The binder, an antibody Fv, covered a largely polar surface of a BppU N-terminal domain-containing protein from Dehalococcoidia bacterium CG2_30_46_9. The patch spans several strands and their neighboring loops, and is rich in serine, threonine and charged side chains. None of these antibodies was made or assayed, so every structure and binding effect is a prediction.

Target: MTVTIKSLKDGQLPSSKTTLYTVPAATQTVINRIRLVNTNSTAETINLYFKASGGTSRRIIPEDYSLAAKALFVMDDVLTMEVSDVVEGDTTTVSKVDYVISGAENS

Starting Fv: VH: EVQLVESGGALVQPGRSLRLSCAASGFTFSDYAMHWVRQAPGKGLEWVSGINLHGSYTGYADSVKGRFTISRDNAKNSLYLQVNSLRAEDTALYYCVKDGIVYSSNGNPNTTRAYWGQGTLVTVSS VL: DIVMTQFPLSLPVTPGEPASISCRSSQSLVGGYGNILLDWYLQKPGQSPQLLIYLLSNRFSGVPDRFSGSGSGTDFTLKISRVEAEDVGVYYCMQILEQPTFGQGTRLEIK

The two are predicted to dock like this:
């Protein structure tokens, strides 16, 4: 087995609830941090979710959290994830909120 | 399959109000931002309003701010547009529009205005 | 607001020949990760608009490969390699960097 510490995914939040990261086959994932930066000049309304494979989306930050213009948000609670589990997210405006998901994959 | 069915368009006099509705089916309605886009007869497309997943954020084109109100009822899978103080320039076919999820070449997700209804016609004339 | 300008506004073509439609934005449409936030739509006569191209150059599901998009931060082109009768309609570019705005449309007609 091999543990890889890495940026699991980076990008910008879409404007509808969308999968950001999927645990690869034969892998277990630990997320230790998700960073969000609002690059917009106005507030953005953000959401993040965990969904187990075959399960229901569960919020991992408050619903419709108001992230102020130019502000940083950090979700630093550890998430442990199995094959095909996903992180989902959304904001109000595409290409305005950067995200970085950091952790380790054990394969 | 995604289905969006608009209703509520009518012929009305200036200054009157209408409530436009869009019945959605074939997808999880509460997962998607929704929009209204209009098209005046013989003219181009104009984005009118948008609403996020649960209605905590709404946006409006300057031409309709203060007169139009977008709302949604996720329990009824329905999108609404309350159109008040109607003017001749509001005469248009009003489309209900659902975002689609798309992926860039590096696999990052995005959303775009992918699915459109048939439209409901609002005619404002004296 | 970001102004989108299309040209030509009317484009008569002979079936089987290529066509090219231009769109220009009043400011760069490059997003934070290098994506160009420009979509193309076709509205066939009597129909609702349908998405053709998203994020500058990506064909939406079911769109024939004769359609392609390209461009830079402010100048964009939709190309049809071989025009068919079913391609008749009005083509719109739309930006999604801010509140969405559309070009005025380009009417493609068969001679």
């Amino acid at each position: 087995m091999t543990v890889t510490i890495k940026s699991l995914k980076d990008g910008q939040l879409p404007s509808s609830k969308t999968t950001l990261y999927t645990v690869p086959a034969a892998t277990q994932t630990v997320i230790n941090r998700i960073r969000l930066v609002n690059t917009n000049s106005t507030a953005e309304t953000i959401n993040l979710y965990f969904k187990a494979s075959g399960g229901t989306s569960r919020r991992i930050i408050p619903e419709d959290y108001s992230l102020a213009a130019k502000a940083l948000f950090v979700m630093d609670d550890v998430l442990t994830m199995e094959v095909s589990d996903v992180v989902e997210g959304d904001t109000t405006t595409v290409s305005k909120v950067d995200y970085v998901i950091s952790g380790a994959e054990n394969s | 399959e995604v289905q969006l069915v608009e209703s509520g368009g009518a012929l009305v006099q200036p200054g009157r109000s209408l409530r436009l509705s869009c019945a959605a089916s074939g997808f999880t309605f509460s997962d998607y931002a929704m929009h209204w886009v209009r098209q005046a007869p013989g003219k181009g497309l104009e984005w009118v309003s948008g609403i996020n997943l649960h209605g905590s954020y709404t946006g409006y084109a300057d031409s309709v701010k203060g007169r139009f109100t977008i709302s949604r009822d996720n329990a009824k899978n329905s999108l609404y547009l309350q159109v008040n103080s109607l003017r001749a320039e509001d005469t248009a076919l009003y489309y209900c529009v659902k975002d689609g999820i798309v992926y860039s070449s590096n696999g990052n997700p995005n959303t775009t205005r992918a699915y459109w209804g048939q439209g409901t016609l609002v005619t404002v004339s004296s | 607001d970001i102004v989108m300008t299309q040209f030509p506004l009317s484009l008569p073509v002979t079936p089987g020949e290529p066509a090219s439609i231009s769109c220009r934005s009043s400011q760069s449409l490059v997003g934070g990760y290098g994506n160009i936030l420009l979509d193309w739509y076709l509205q066939k006569p009597g129909q609702s608009p349908q998405l053709l191209i998203y994020l500058l150059s990506n064909r939406f599901s079911g769109v024939p490969d004769r359609f392609s998009g390209s461009g830079s931060g402010t100048d964009f082109t939709l190309k049809i390699s071989r025009v068919e009768a079913e391609d008749v309609g009005v083509y719109y570019c739309m930006q999604i960097l801010e509140q969405p705005t559309f070009g005025q449309g380009t009417r493609l007609e068969i001679k």

HC and LC mark the antibody's heavy and light chains, and residues without a chain label belong to the target. Numbering runs sequentially along each chain.

## Round 1: CDR-H3 and CDR-L1

HC N to T at position 110, HC T to S at position 111 and LC Y to A at position 33 together scored above the start, giving a new incumbent. HC S111 kept the threonine's hydrogen bonds to S15 and added one to the S16 backbone, while HC 110 still only grazed P14 and V94. LC A33 gave up packing against D10 and G11 but bonded to Q12 through its backbone. No single change could be credited.

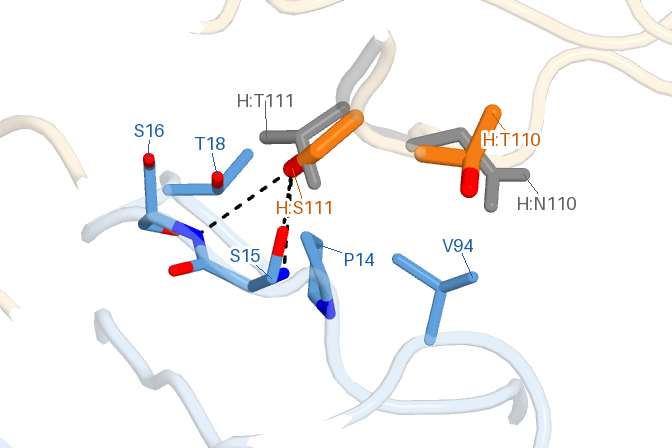
HC T111S and N110T beside P14, S15, S16, T18 and V94, with old side chains gray, new ones orange and target residues blue. Dashes in these pictures mark polar contacts in a single prediction; the text counts only contacts that most of the models share.

## Round 2: Two phenylalanines

The calculation disfavored LC G to F at position 32 with LC L to F at position 37. The rings found new packing against D98 and V94, respectively, but the glycine's backbone hydrogen bond to S95 disappeared, as did LC A33's hold on Q12. The bulk may have displaced the loop.

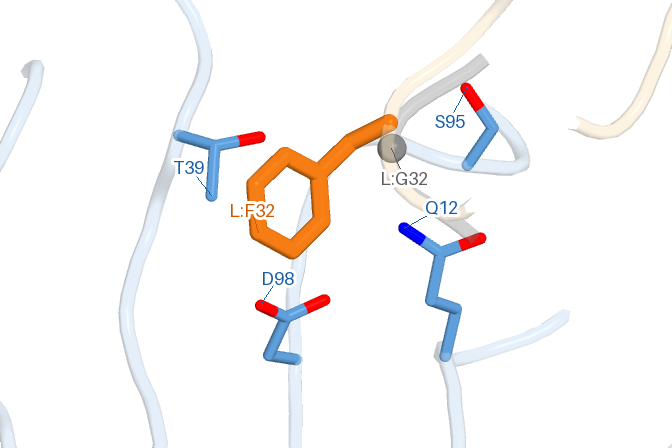
LC G32F near Q12, T39, S95 and D98.

## Round 3: HC 99 and 109

HC D to N at position 99 and HC P to F at position 109 scored far below the incumbent. The aspartate had hydrogen-bonded to S15 and S16, and the proline had rested against P14 and T18. The variant could not be placed reliably, leaving lost charge and added bulk both as suspects.

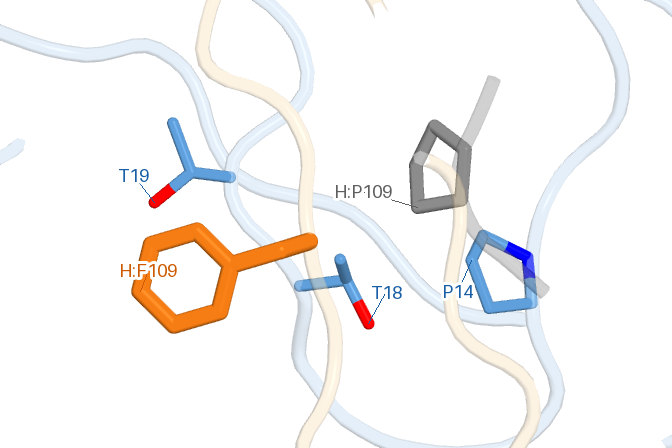
HC P109F overlaid on the earlier pose, with P14, T18 and T19.

## Round 4: Aromatics in both chains

HC Y to F at position 32, with LC A to Y at position 33, scored about level with the incumbent and was not kept. Either HC ring lay against S16. The restored LC tyrosine covered D10 through Q12 and hydrogen-bonded to D10 and the G11 backbone, yet the pair brought no net gain.

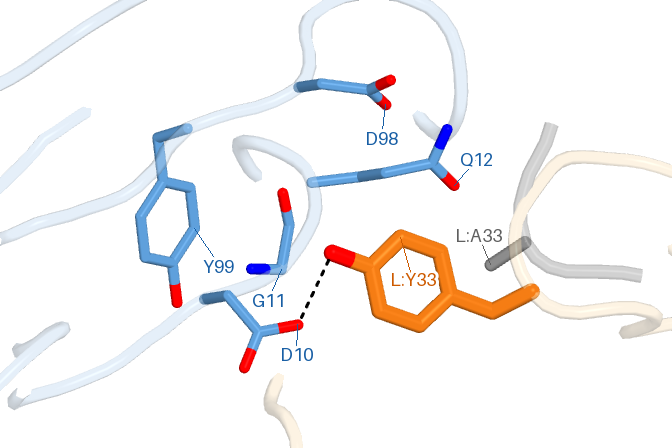
LC A33Y with D10, G11, Q12, D98 and Y99.

## Round 5: Two heavy-chain tyrosines

HC Y to F at position 32 and HC Y to W at position 57 were predicted to improve binding, and both were carried forward. The rings kept their respective partners, S16 and T92. The broader indole may have covered the threonine better, although neither change was tried alone.

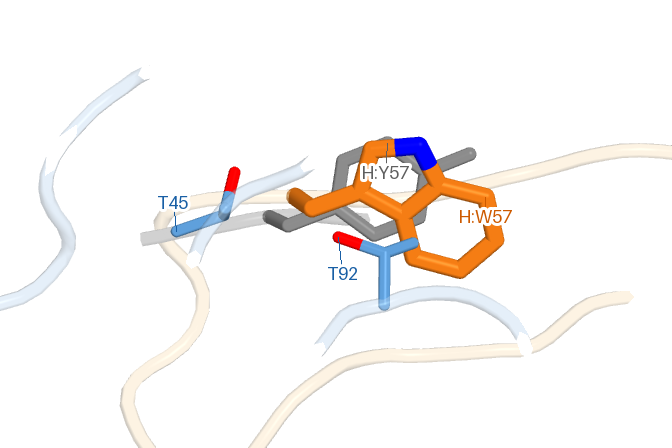
HC Y57W beside T45 and T92.

## Round 6: Three loops

HC D to G at position 31, HC S to W at position 56 and LC G to F at position 32 were strongly disfavored. No dependable pose emerged. The changes removed the side chains that had formed a salt bridge with K17 and a hydrogen bond to D64, and the two new rings may have lacked room.

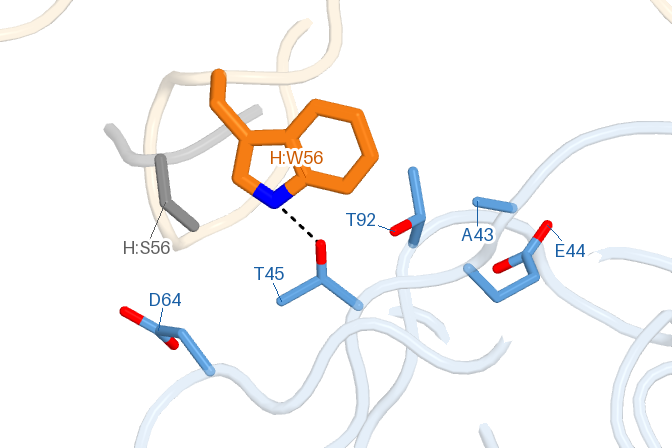
HC S56W among A43, E44, T45, D64 and T92.

## Round 7: HC 31 and 107

With HC D to E at position 31 and HC G to L at position 107, the design scored below the incumbent. Glutamate preserved the aspartate's interactions with K17, and HC L107 gained a backbone hydrogen bond to K9. These contacts did not explain the decline.

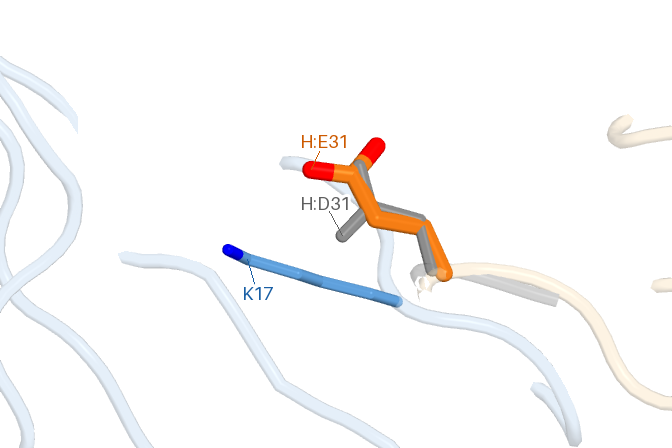
HC D31E beside K17.

## Round 8: Along CDR-H3

HC D to S at position 99, HC I to F at position 101 and HC S to A at position 111 were predicted to impair binding severely. The complex was too uncertain to interpret. Two side chains that had hydrogen-bonded to S15 changed at once, along with the isoleucine against T18, which plausibly undermined recognition of that stretch.

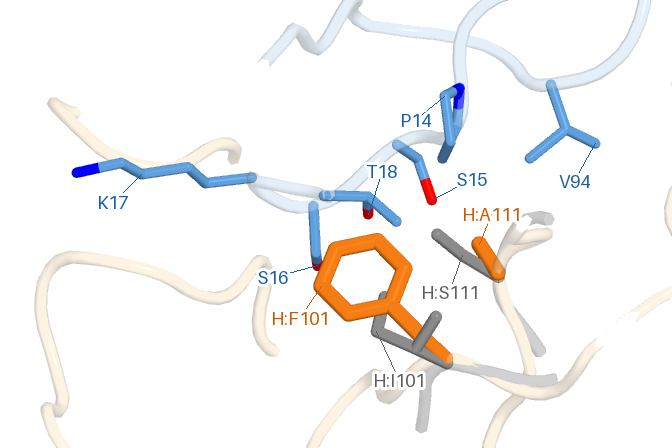
HC S111A and I101F overlaid on the earlier pose, with P14 through T18 and V94.

## Round 9: HC 99 and 101

The calculation heavily disfavored HC D to Y at position 99 with HC I to T at position 101. Tyrosine leaned on S15 but lost the hydrogen bonds to both serines, threonine scarcely reached T18, and HC P109 lost its packing against P14. A ring seemed a poor substitute for a carboxylate beside these hydroxyls.

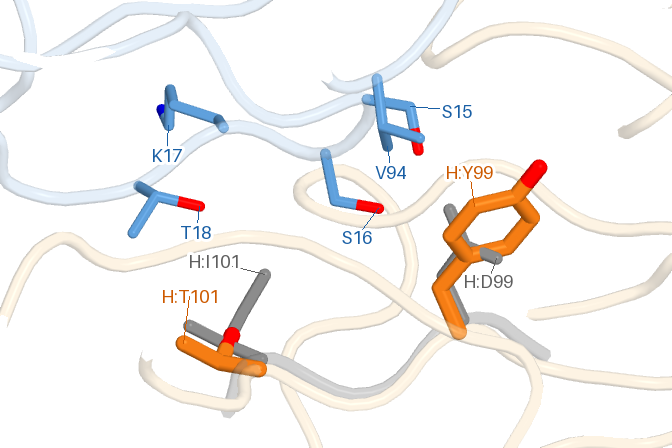
HC D99Y and I101T with S15 through T18 and V94.

## Round 10: Three hydrophobic side chains

HC D to I at position 31, HC W to M at position 57 and HC S to M at position 111 scored far below the incumbent. There was no trustworthy pose to inspect. Chemically, isoleucine could not replace the salt bridge to K17, and the methionines took away the ring against T92 and the hydroxyl beside S15.

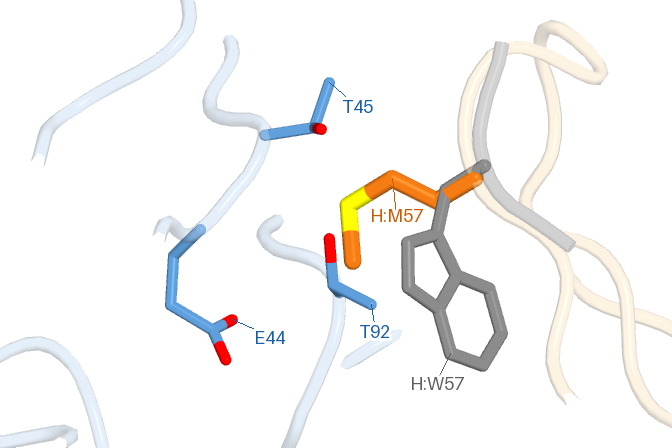
HC W57M overlaid on the earlier pose, with E44, T45 and T92.

## Round 11: Position 32 in each chain

HC F to T at position 32 and LC G to L at position 32 were predicted to impair binding greatly. Threonine hardly met S16, where the ring had packed, while leucine reached T39 from a position that had only brushed Q12 and S95. Uncovering S16, crowding CDR-L1 or both could have been responsible.

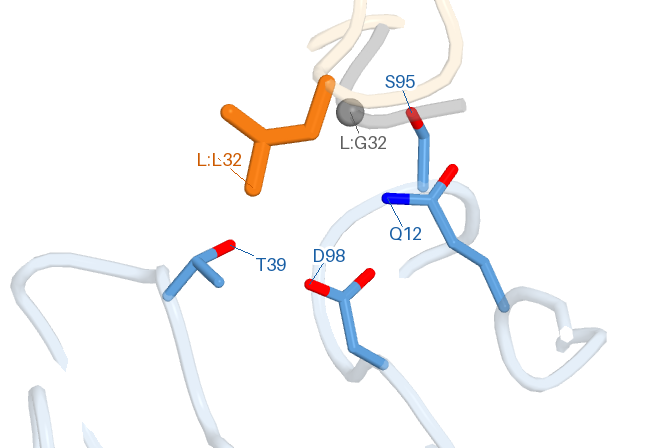
LC G32L near Q12, T39, S95 and D98.

## Round 12: Polar light-chain changes

LC G to N at position 31, LC G to D at position 32 and LC E to K at position 98 were disfavored. The asparagine hydrogen-bonded to Q12 and the S95 backbone, the aspartate met T39, and LC 98 lost its faint contact with K96. Meanwhile HC P109 and HC S111 lost contacts along P14 to S16, which perhaps outweighed the gains.

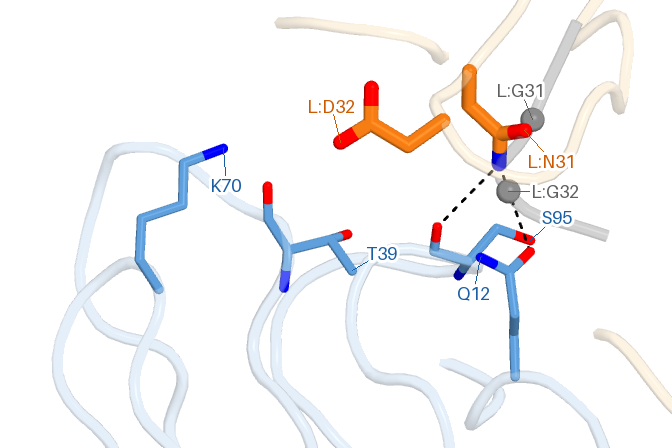
LC G31N and G32D with Q12, T39, K70 and S95.

## Round 13: Arginine, valine and asparagine

The combination of HC L to R at position 53, HC T to V at position 110 and LC G to N at position 32 scored below the incumbent. Arginine gained a salt bridge to D90 and a hydrogen bond to Y49, but sat near the positive K17 and R59. The valine made no lasting contact, and the asparagine bonded to T39. Despite further CDR-H2 contacts, HC D31 lost its salt bridge and HC A33 and HC D99 their bonds to S16, possibly because repulsion disturbed the fit.

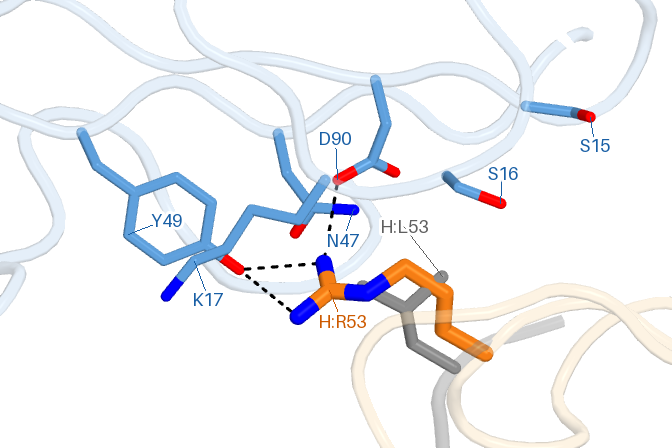
HC L53R among S15, S16, K17, N47, Y49 and D90.

## Round 14: CDR-H3 and CDR-L3

The calculation favored HC D to E at position 99 with LC I to N at position 96, and this became the incumbent. Glutamate retained the hydrogen bonds to both serines and also packed against S15. HC I101 now reached S16, although HC S111 lost its S15 packing and S16 backbone bond, and LC N96 largely let go of V94. The longer acid may have fitted better, but its effect was not isolated.

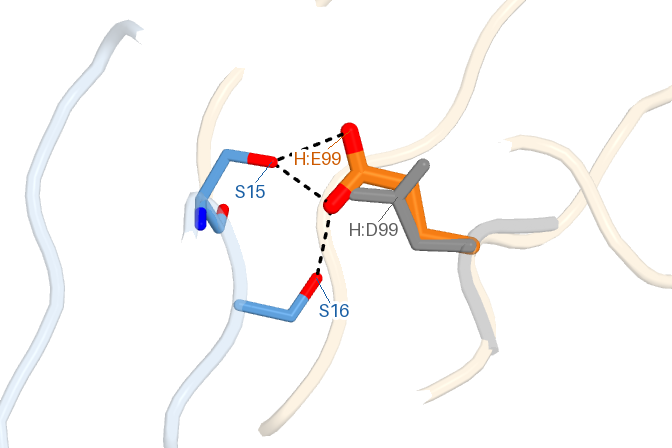
HC D99E beside S15 and S16.

## Round 15: HC 101 and LC 33

HC I to V at position 101 and LC A to Y at position 33 left predicted binding essentially unchanged, so the incumbent stayed. Valine held T18 but lost S16, while HC S111 recovered its earlier contacts. As in round 4, the tyrosine spread over D10 through Q12 without evident benefit.

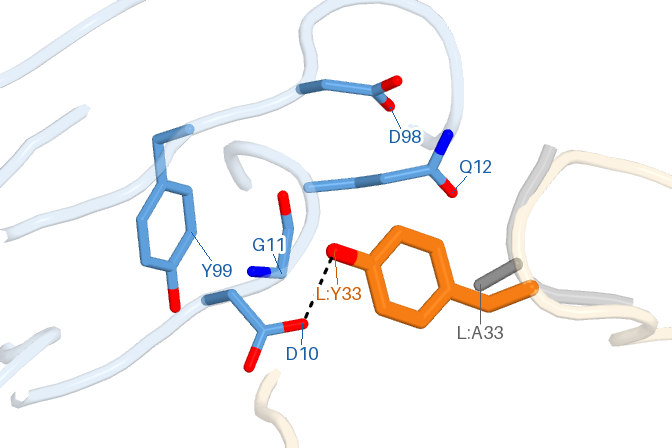
LC A33Y beside D10, G11, Q12, D98 and Y99.

## Round 16: Methionine, aspartate and serine

HC L to M at position 53, HC T to D at position 110 and LC G to S at position 32 scored far below the incumbent. Methionine traded K17 for S16 and D90, and the aspartate remained at the fringe of P14 and V94. The serine hydrogen-bonded to Q12, T39 and the S95 backbone, but LC A33 lost its bond to Q12 and HC I101 its packing against S16. A charge beside nonpolar residues may have been costly, though the contacts did not account for so large a drop.

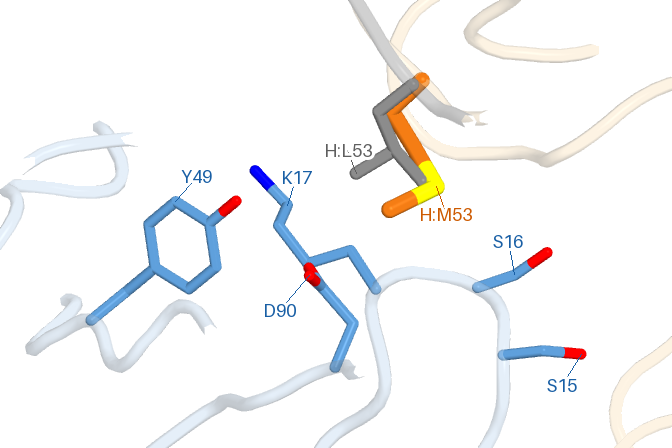
HC L53M with S15, S16, K17, Y49 and D90.

## What the predictions favored

The round 14 design was the best overall, scoring far above the start with a confidently modelled interface. It carried HC F32, W57, E99, T110 and S111, together with LC A33 and N96.

Final Fv: VH: EVQLVESGGALVQPGRSLRLSCAASGFTFSDFAMHWVRQAPGKGLEWVSGINLHGSWTGYADSVKGRFTISRDNAKNSLYLQVNSLRAEDTALYYCVKEGIVYSSNGNPTSTRAYWGQGTLVTVSS VL: DIVMTQFPLSLPVTPGEPASISCRSSQSLVGGAGNILLDWYLQKPGQSPQLLIYLLSNRFSGVPDRFSGSGSGTDFTLKISRVEAEDVGVYYCMQNLEQPTFGQGTRLEIK

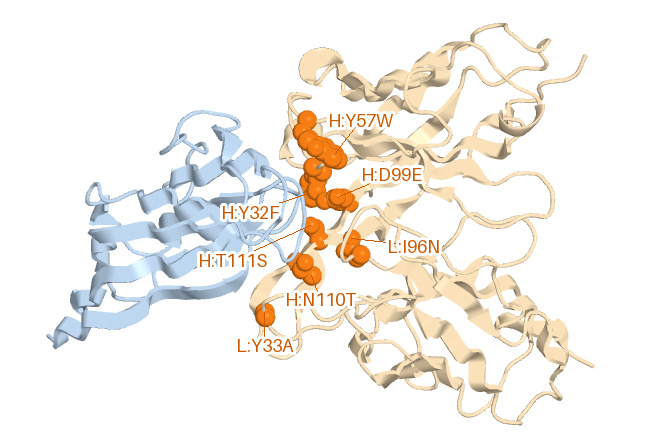
The whole final complex, with the target pale blue, the binder pale orange and side chains that differ from the start as orange spheres.

The predictions favored a binder built around the target's P14 to T18 stretch. That meant an acid at HC 99 for S15 and S16, a small hydroxyl at HC 111, an aromatic ring at HC 32, aspartate at HC 31 for K17, and compact nonpolar residues at HC 101 and 109 against T18. Around this core sat leucine at HC 53 against K17, serine at HC 56 for D64 and tryptophan at HC 57 over T92.

The light chain contributed mainly backbone hydrogen bonds, to Q12, S95 and K96. LC 33 appeared to accept alanine or tyrosine, whereas every design that replaced LC G32 scored lower. Because changes always came in groups, these preferences remain inferences. They argue for keeping that glycine and the HC 99 carboxylate, avoiding positive charge near K17 and R59, and declining peripheral contacts that come at the expense of the hold on P14 to T18.